Biochemist: The target is a putative phage protein from Pseudomonas: MLLSTIKIVDYDKATGQILRVIAWPDPMDAARHYPGCLYLPEHTDTDDVRRYVKDREVVDRPEMPVTLDGQFLLGVPEGAMITIDGVEYTADGSPAIEVEFEYPARYEIVVSKWPYLDARFIHEDFA

The starting nanobody, numbered sequentially along its chain, is: QVQLQESGGGLVQAGGSLRLSCAASGTTFSKRIIGWYRQAPGKEREFVATILPNGRTFYADSVKGRFTISRDNAKNTVYLQMNSLKPEDTAVYYCAVNRILNPRTGEQRTYWGQGTQVTVSS

Predicted complex (target, then binder):
């Protein structure tokens, strides 16, 4: 019998967020020691930033469907968090949101909502 | 000060049509993102349609092809033409000037009307 190291993926059952990945040398005992996890081949891509668990599989997180057109964020999912230079705002369901850039500066805009990957934009307006 | 007033709601049978209006004072609709939202009993408010200053429109999937948002800049009024109405469209409909995020002050500015009831009987 050939035994090979596996990856044990511990994840949040409600969201699919990967909490930890454990290299385990004995697949015959994995479920006893780490019940309720996924037990995957050692070389499986388990990057916990880009991927998550959906329907008991590790899959890529979807891309955020947001674009920045001038001062307008377009395609914003309901309930998304919008962070502009560290200040947080919650989207209210409109896919289109106006951002007021009061003075010339470089602004970083981050749109986030689980399980989407974060979208990052730079708005620059230099006098 | 921004004030929004919806009108045109009522009772209609399934398959029928209604046209909602939203009149504004204290803001110029042609320069803002204007949206329609609705809230059915026991549910959270949901997005219906929006119109941008450049005239682009967006619709929720559930109303696409049946509802049309439009704007009359001379009257500072936005409309929602609702065709092929279904009982599922029953809700209070709100217009809103979409949220304005101000990163310097941390202010969010979303202005809501008081709502108009739409009831679609089967």
């Amino acid at each position: 019998m050939l035994l090979s190291t596996i990856k044990i993926v511990d994840y949040d059952k409600a969201t699919g967020q990967i909490l930890r990945v454990i290299a385990w040398p004995d697949p015959m005992d994995a479920a006893r020691h780490y019940p309720g996890c996924l037990y995957l081949p050692e070389h499986t891509d388990t990057d916990d930033v880009r991927r998550y668990v959906k329907d008991r599989e590790v899959v890529d997180r979807p891309e955020m469907p947001v674009t920045l057109d001038g001062q307008f964020l377009l395609g914003v999912p309901e309930g998304a968090m919008i962070t502009i230079d560290g200040v947080e705002y919650t989207a209210d369901g409109s896919p289109a949101i106006e951002v007021e850039f009061e003075y010339p500066a470089r602004y970083e805009i981050v749109v986030s909502k689980w399980p989407y990957l974060d979208a990052r934009f730079i708005h620059e307006d230099f006098a | 000060q921004v004030q929004l007033q919806e009108s045109g709601g009522g009772l209609v049978q399934a398959g029928g049509s209604l046209r909602l209006s939203c009149a504004a004072s204290g803001t110029t609709f042609s320069k803002r993102i204007i949206g329609w939202y609705r809230q059915a009993p026991g549910k959270e408010r949901e997005f219906v349609a929006t119109i941008l200053p450049n005239g682009r429109t967006f619709y929720a999937d559930s109303v696409k092809g049946r509802f049309t948002i439009s704007r009359d800049n001379a009257k500072n009024t936005v409309y929602l033409q609702m065709n092929s109405l279904k009982p599922e469209d029953t809700a209070v409909y709100y217009c809103a000037v979409n949220r304005i995020l101000n990163p310097r002050t941390g202010e969010q500015r979303t202005y809501w009307g008081q709502g108009t009831q739409v009831t679609v009987s089967s």

Structural biologist: All the structures and outcomes here are model predictions, untested by experiment.

Biochemist: The first trial puts alanine in place of Arg104, a CDR3 residue resting against target Glu102 and Tyr103. Is that an improvement?

Structural biologist: Yes, a predicted improvement, and it becomes the working design. Alanine keeps both contacts, while binder Gln108 gains a hydrogen bond to the target's Thr90 backbone. The long, flexible arginine is probably unnecessary here.

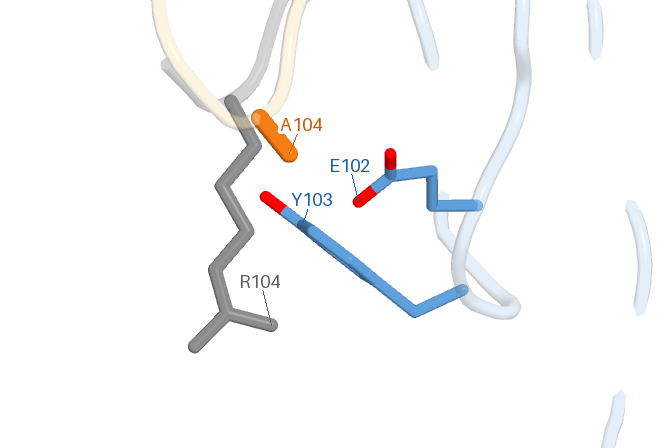
Alanine (orange) in place of Arg104 (gray), with target Glu102 and Tyr103 (blue). These views use one predicted model apiece and draw its polar contacts as dashes; a bond that most other predictions lack is treated as absent in the text.

Biochemist: Binder Arg99 hydrogen-bonds to target Thr90, forms a salt bridge with Asp92 and pairs backbones with Glu98. Would histidine in its place give me a better binder?

Structural biologist: No, a worse one, as modelled. Histidine keeps the backbone pairing and hydrogen-bonds to Asp92, but loses the salt bridge and the bonds to Thr90. Its stiff ring may be unable to reach both partners.

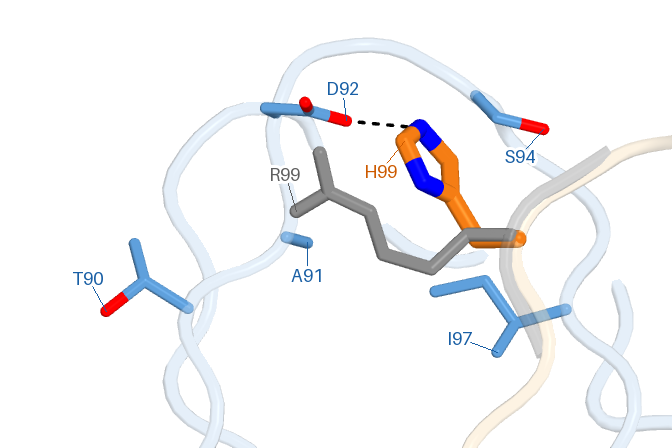
Histidine in place of Arg99, with target Thr90, Asp92 and Ile97.

Biochemist: In CDR1, Ile33 nestles against target Phe72, Ala96, Ile97 and Glu98. Arginine in its place would impair recognition. True?

Structural biologist: True, predicted recognition is severely impaired. No reliable bound arrangement emerges. A long, charged side chain presumably suits this largely greasy patch poorly.

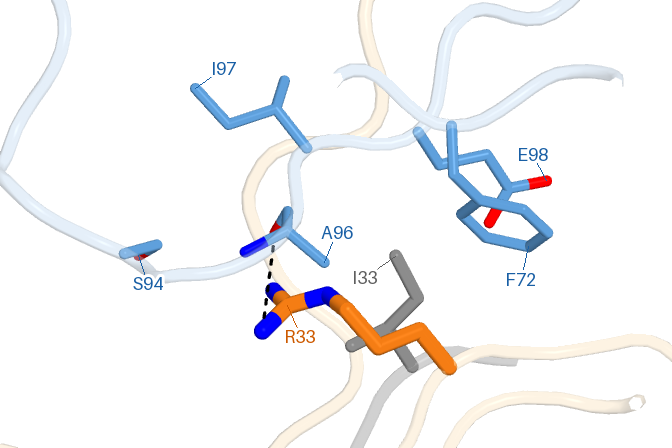
Arginine in place of Ile33, with target Phe72, Ala96, Ile97 and Glu98.

Biochemist: Back to Arg99 and its links to target Thr90 and Asp92. Is binding preserved with glutamine in its place?

Structural biologist: Preserved and improved, by prediction, so glutamine stays. It hydrogen-bonds to the target backbone at Thr90 and Asp92, suggesting that well-placed polar groups matter more than charge here. Elsewhere, binder Arg56 gains a salt bridge with target Asp69 and binder Glu44 no longer sits near the like-charged target Glu78, though Gln108 loses its new bond.

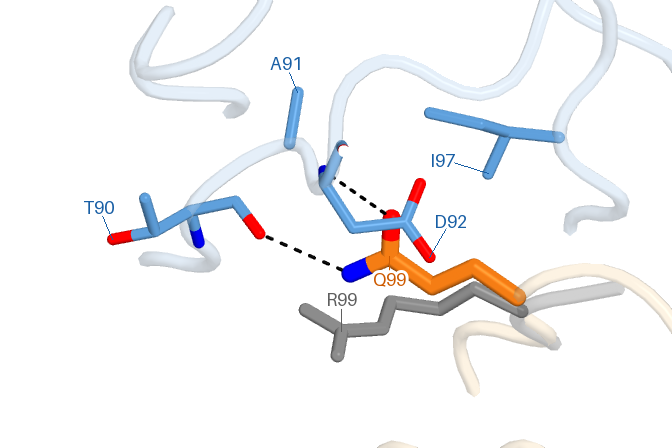
Glutamine in place of Arg99, with target Thr90, Ala91, Asp92 and Ile97.

Biochemist: I'm planning leucine in place of Phe58, which in CDR2 leans on target Leu74. What happens to binding?

Structural biologist: Predicted binding stays put, and we keep phenylalanine. Leucine touches target Pro95 instead, apparently trading one hydrophobic contact for a comparable one.

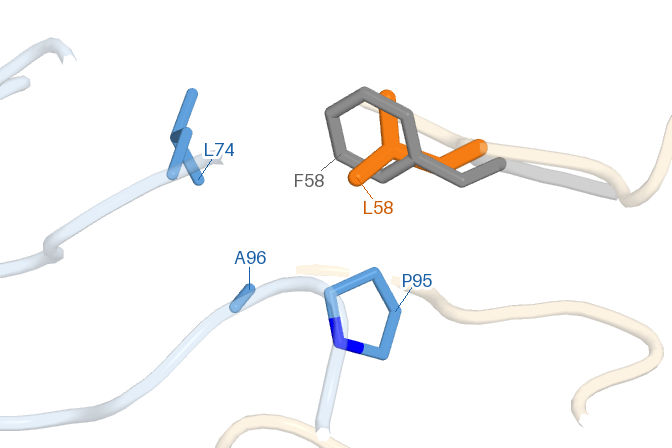
Leucine in place of Phe58, with target Leu74, Pro95 and Ala96.

Biochemist: Now phenylalanine in place of Arg32, leucine in place of both Ile33 and Ile100, and phenylalanine in place of Thr50. Arg32 forms salt bridges with target Glu98 and Glu100, which Ile100 also touches; Ile33 covers the Phe72 patch, and Thr50 grazes Pro95. Does this improve on the working design?

Structural biologist: No, it's a large predicted step backward. Phe50 gains contacts around target Pro95, but position 32 loses its salt bridges, both leucines touch less, and binder Arg109 parts from target Glu100. Lost charge pairing plausibly contributes, though no mutation is isolated.

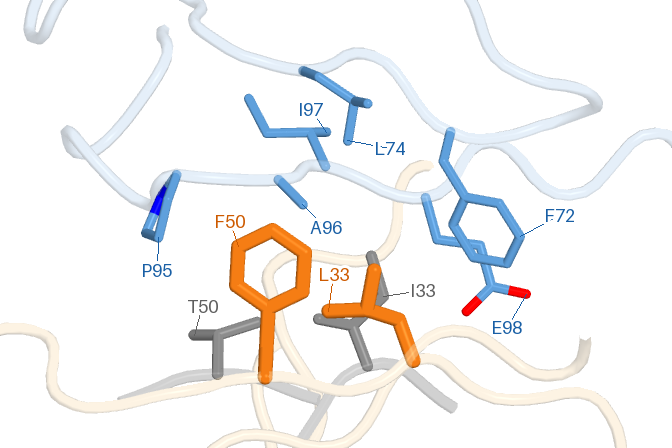
Leucine in place of Ile33 and phenylalanine in place of Thr50, with target Phe72, Leu74, Pro95 and Ala96.

Biochemist: Take tyrosine in place of Phe58, glycine in place of Pro103, tryptophan in place of Glu107 and glutamate in place of Arg109. On the target, the originals respectively touch Leu74, meet Ile84 and Val99, brush Tyr89 and pair with Glu100. Would ordering this get me a better binder?

Structural biologist: No, a far worse one is predicted, with no dependable placement on the target. Glu109 might repel target Glu100, and glycine might loosen CDR3, but their effects can't be separated.

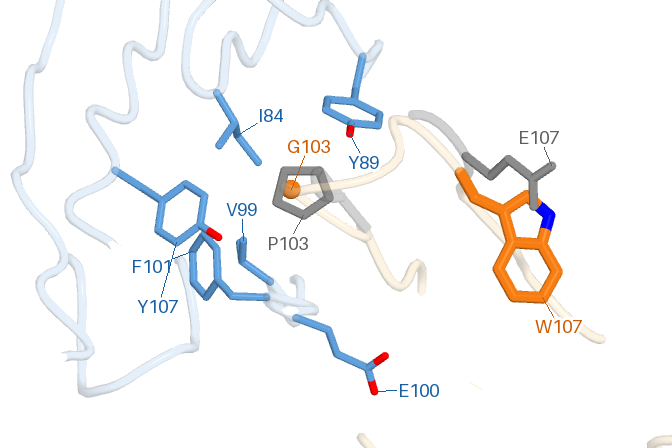
Glycine in place of Pro103 and tryptophan in place of Glu107, with target Ile84, Tyr89 and Val99.

Biochemist: Tryptophan in place of Ile33, on that patch of target Phe72 and Ala96 through Glu98, would impair recognition. True?

Structural biologist: True, and badly, in the model. Only the Phe72 contact survives. Taken with arginine, this suggests the site needs compactness as well as hydrophobicity.

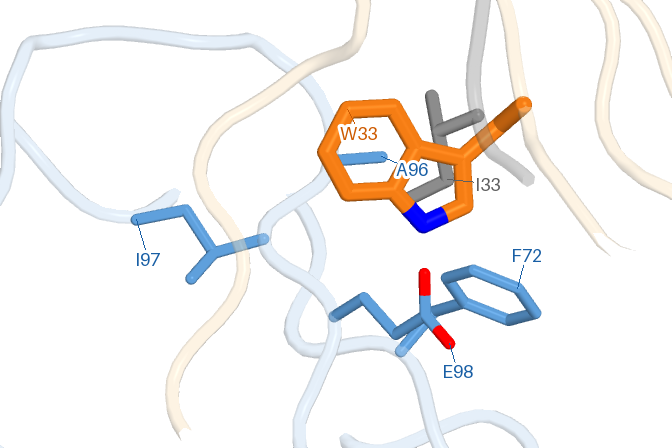
Tryptophan in place of Ile33, with target Phe72, Ala96, Ile97 and Glu98.

Biochemist: Binder Asn102 hydrogen-bonds to target Glu100 and, through its own backbone, to Tyr89. Is binding preserved with serine in its place?

Structural biologist: Yes, predicted binding is essentially preserved, and asparagine stays for now. Serine makes both bonds, so a small polar residue seems sufficient.

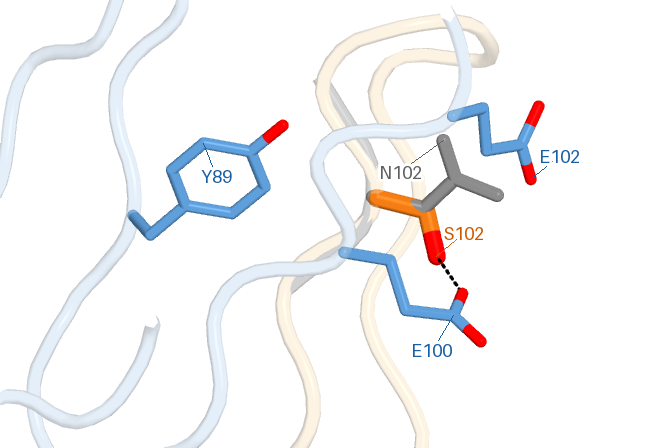
Serine in place of Asn102, with target Tyr89, Glu100 and Glu102.

Biochemist: Suppose I introduce tyrosine in place of Leu101, lysine in place of Asn102, arginine in place of Ala104 and tyrosine in place of Thr110. Leu101 sits against target Ile82, Tyr89 and Ile97 and pairs backbones with Glu98 and Glu100. Asn102 bonds to target Tyr89 and Glu100, Ala104 touches Glu102 and Tyr103, and Thr110 skims Asp92. What happens?

Structural biologist: Predicted binding falls steeply. The binder shifts, and Arg104 finds a salt bridge with target Asp85, but Tyr101 loses the hydrophobic contacts and backbone pairing, and Lys102 both hydrogen bonds. The larger side chains may together push CDR3 off the target's strand.

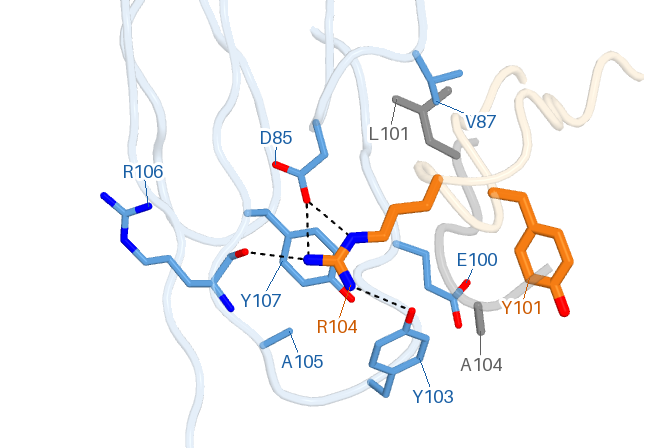
Tyrosine in place of Leu101 and arginine in place of Ala104, with the old binder laid onto the new pose and target Asp85, Glu100, Tyr103 and Tyr107 drawn.

Biochemist: Next come valine in place of Thr50, leucine in place of Phe58, serine in place of Asn102 and threonine in place of Pro103. On the target, the originals respectively graze Pro95, touch Leu74, bond to Tyr89 and Glu100, and meet Ile84 and Val99. An improvement?

Structural biologist: Yes, a predicted improvement, and all four enter the working design. Val50 settles against target Pro95. Thr103 touches target Ile84, Phe101 and Tyr107, bonds to Glu102 and pairs backbones with Glu100, helped by the amide hydrogen that proline lacks. Leu58 and Ser102 are each neutral alone, which points toward Thr103 or Val50 without isolating either.

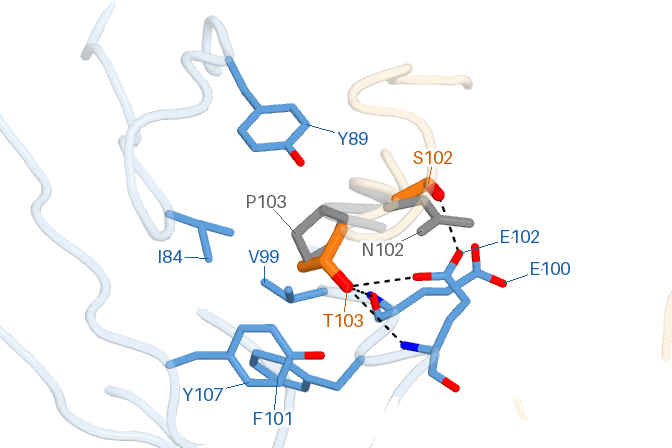
Threonine in place of Pro103 and serine in place of Asn102, with target Ile84, Tyr89, Glu100, Phe101, Glu102 and Tyr107.

Biochemist: Asn54 in CDR2 only brushes target Asp69. Would lysine in its place give me a better binder?

Structural biologist: No, an equivalent one is expected, so it isn't adopted. Lysine makes no lasting contact, probably staying in solvent despite the nearby acid.

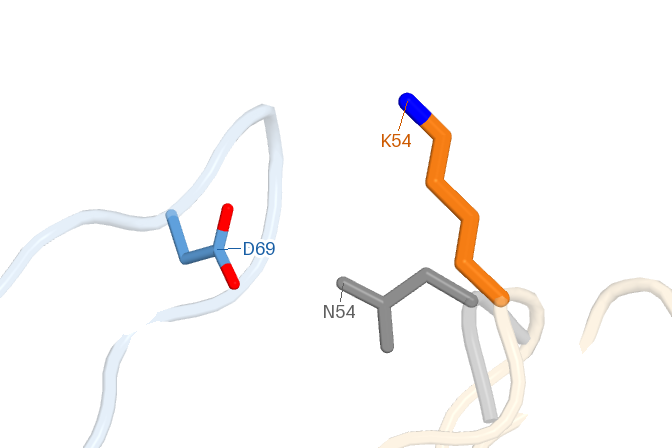
Lysine in place of Asn54, with target Asp69.

Biochemist: Consider threonine in place of Val50, leucine in place of Pro53, tyrosine in place of Gln99 and proline in place of Gly106. On the target, the originals respectively touch Pro95, meet Phe72, bond to Thr90 and Asp92, and skim Val87 and Tyr89. This would impair recognition. True?

Structural biologist: True, predicted recognition suffers greatly, and no convincing complex forms. Tyrosine may fit position 99 poorly, as histidine seems to, or proline may distort CDR3; the cause is unresolved.

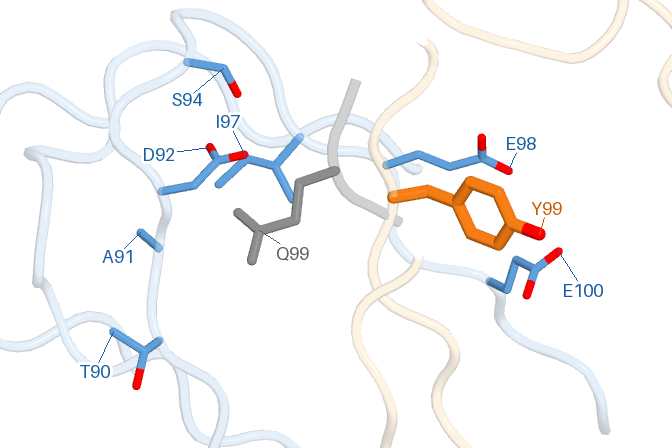
Tyrosine in place of Gln99, with the variant laid onto the earlier design's pose and target Thr90, Asp92 and Ile97 drawn.

Biochemist: Try threonine in place of Val50, alanine in place of Asn98, valine in place of Thr103 and glutamate in place of Gln108. On the target, the originals respectively touch Pro95, bond to the Ala96 backbone, engage Ile84 and Glu100 through Glu102, and contact Tyr89 and Thr90. Is binding preserved?

Structural biologist: Yes, essentially, as computed; the working design stands. The Pro95 contact and Ala96 bond disappear, while Glu108 does what glutamine did. Val103 retains the packing and backbone bonds, suggesting threonine's hydroxyl is dispensable.

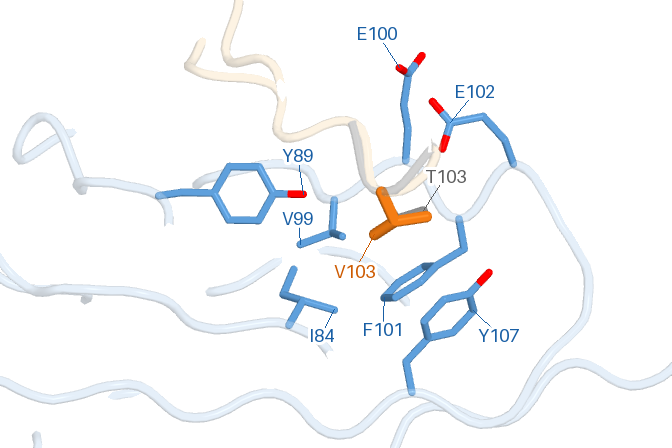
Valine in place of Thr103, with target Ile84, Glu100, Phe101, Glu102 and Tyr107.

Biochemist: I'm planning histidine in place of Arg56, glycine in place of Leu101, asparagine in place of Thr103 and alanine in place of Gly106. Arg56 pairs with target Asp69, Leu101 and Thr103 hold the target's strand and neighbouring hydrophobic residues, and Gly106 grazes Val87 and Tyr89. What happens?

Structural biologist: Predicted binding drops sharply, leaving no trustworthy arrangement. Removing leucine's hydrophobic anchor is a plausible cause, though the other mutations could contribute.

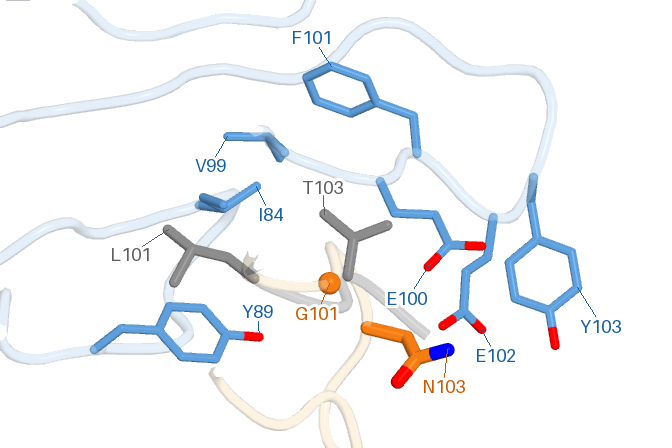
Asparagine in place of Thr103 and glycine in place of Leu101, with target Ile84, Tyr89, Val99 and Glu100.

Biochemist: Lys31 in CDR1 hardly reaches target Glu98. Is arginine in its place an improvement?

Structural biologist: No, it's predicted to be on par, and lysine stays. Arginine is just as marginal, probably because this position lies at the rim.

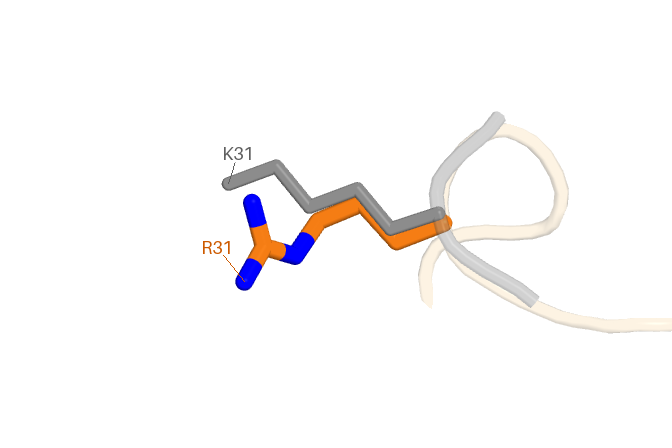
Arginine in place of Lys31, with no target residue close enough to draw.

Biochemist: Take lysine in place of Arg32, proline in place of Leu52, glutamate in place of Leu58 and methionine in place of Thr103. On the target, the originals respectively pair with Glu98 and Glu100, touch Phe72, graze Pro95, and engage Ile84 and Glu100 through Glu102. Would that be a better binder?

Structural biologist: No, a much worse one, by prediction. Lys32 keeps both salt bridges and Met103 touches more residues, but Pro52 leaves target Phe72, and binder Ser102 and Gln108 lose their bonds to target Tyr89 and Thr90. Methionine may crowd the loop, or proline reshape CDR2; the contacts don't settle it.

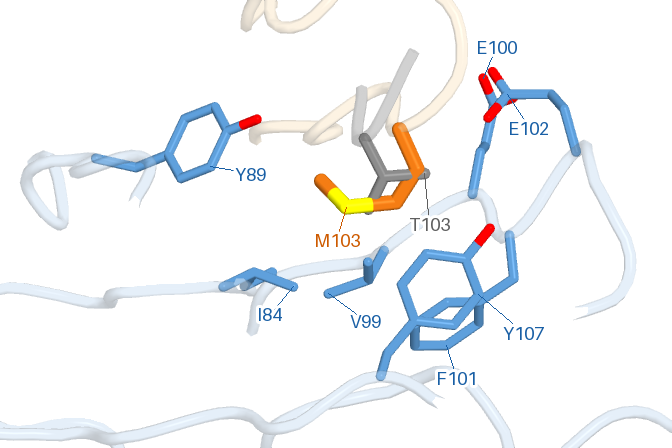
Methionine in place of Thr103, with target Ile84, Tyr89, Val99, Phe101 and Tyr107.

Biochemist: Which design is best overall?

Structural biologist: The one carrying Val50, Leu58, Gln99, Ser102, Thr103 and Ala104. It has a confidently modelled interface and is predicted to bind far better than the start.

Its sequence is: QVQLQESGGGLVQAGGSLRLSCAASGTTFSKRIIGWYRQAPGKEREFVAVILPNGRTLYADSVKGRFTISRDNAKNTVYLQMNSLKPEDTAVYYCAVNQILSTATGEQRTYWGQGTQVTVSS

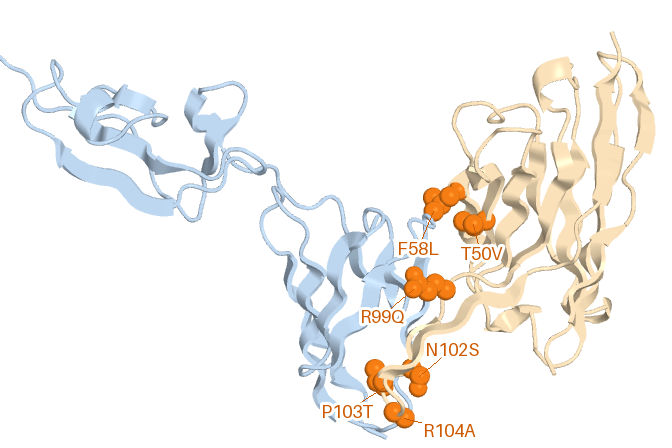
The final complex, with the target pale blue, the binder pale orange and side chains that differ from the start as orange spheres.

Biochemist: So what does this target want?

Structural biologist: The predictions favor a CDR3 that pairs backbones with target Glu98 and Glu100 through binder positions 99, 101 and 103. They favor glutamine at 99, leucine at 101 against the target's hydrophobic residues, a small polar residue at 102, threonine or valine at 103 and alanine at 104. Compact, hydrophobic Ile33 covers the target's Phe72 patch, and positive charges at binder 32 and 109 appear to suit its glutamates.

Binder positions 31, 54 and 58 tolerate the single mutations tried. Avoid bulk or charge at 33 and histidine at 99. On the weaker evidence of combined mutations, also avoid replacing Leu101, removing those positive charges or crowding CDR3 with large side chains.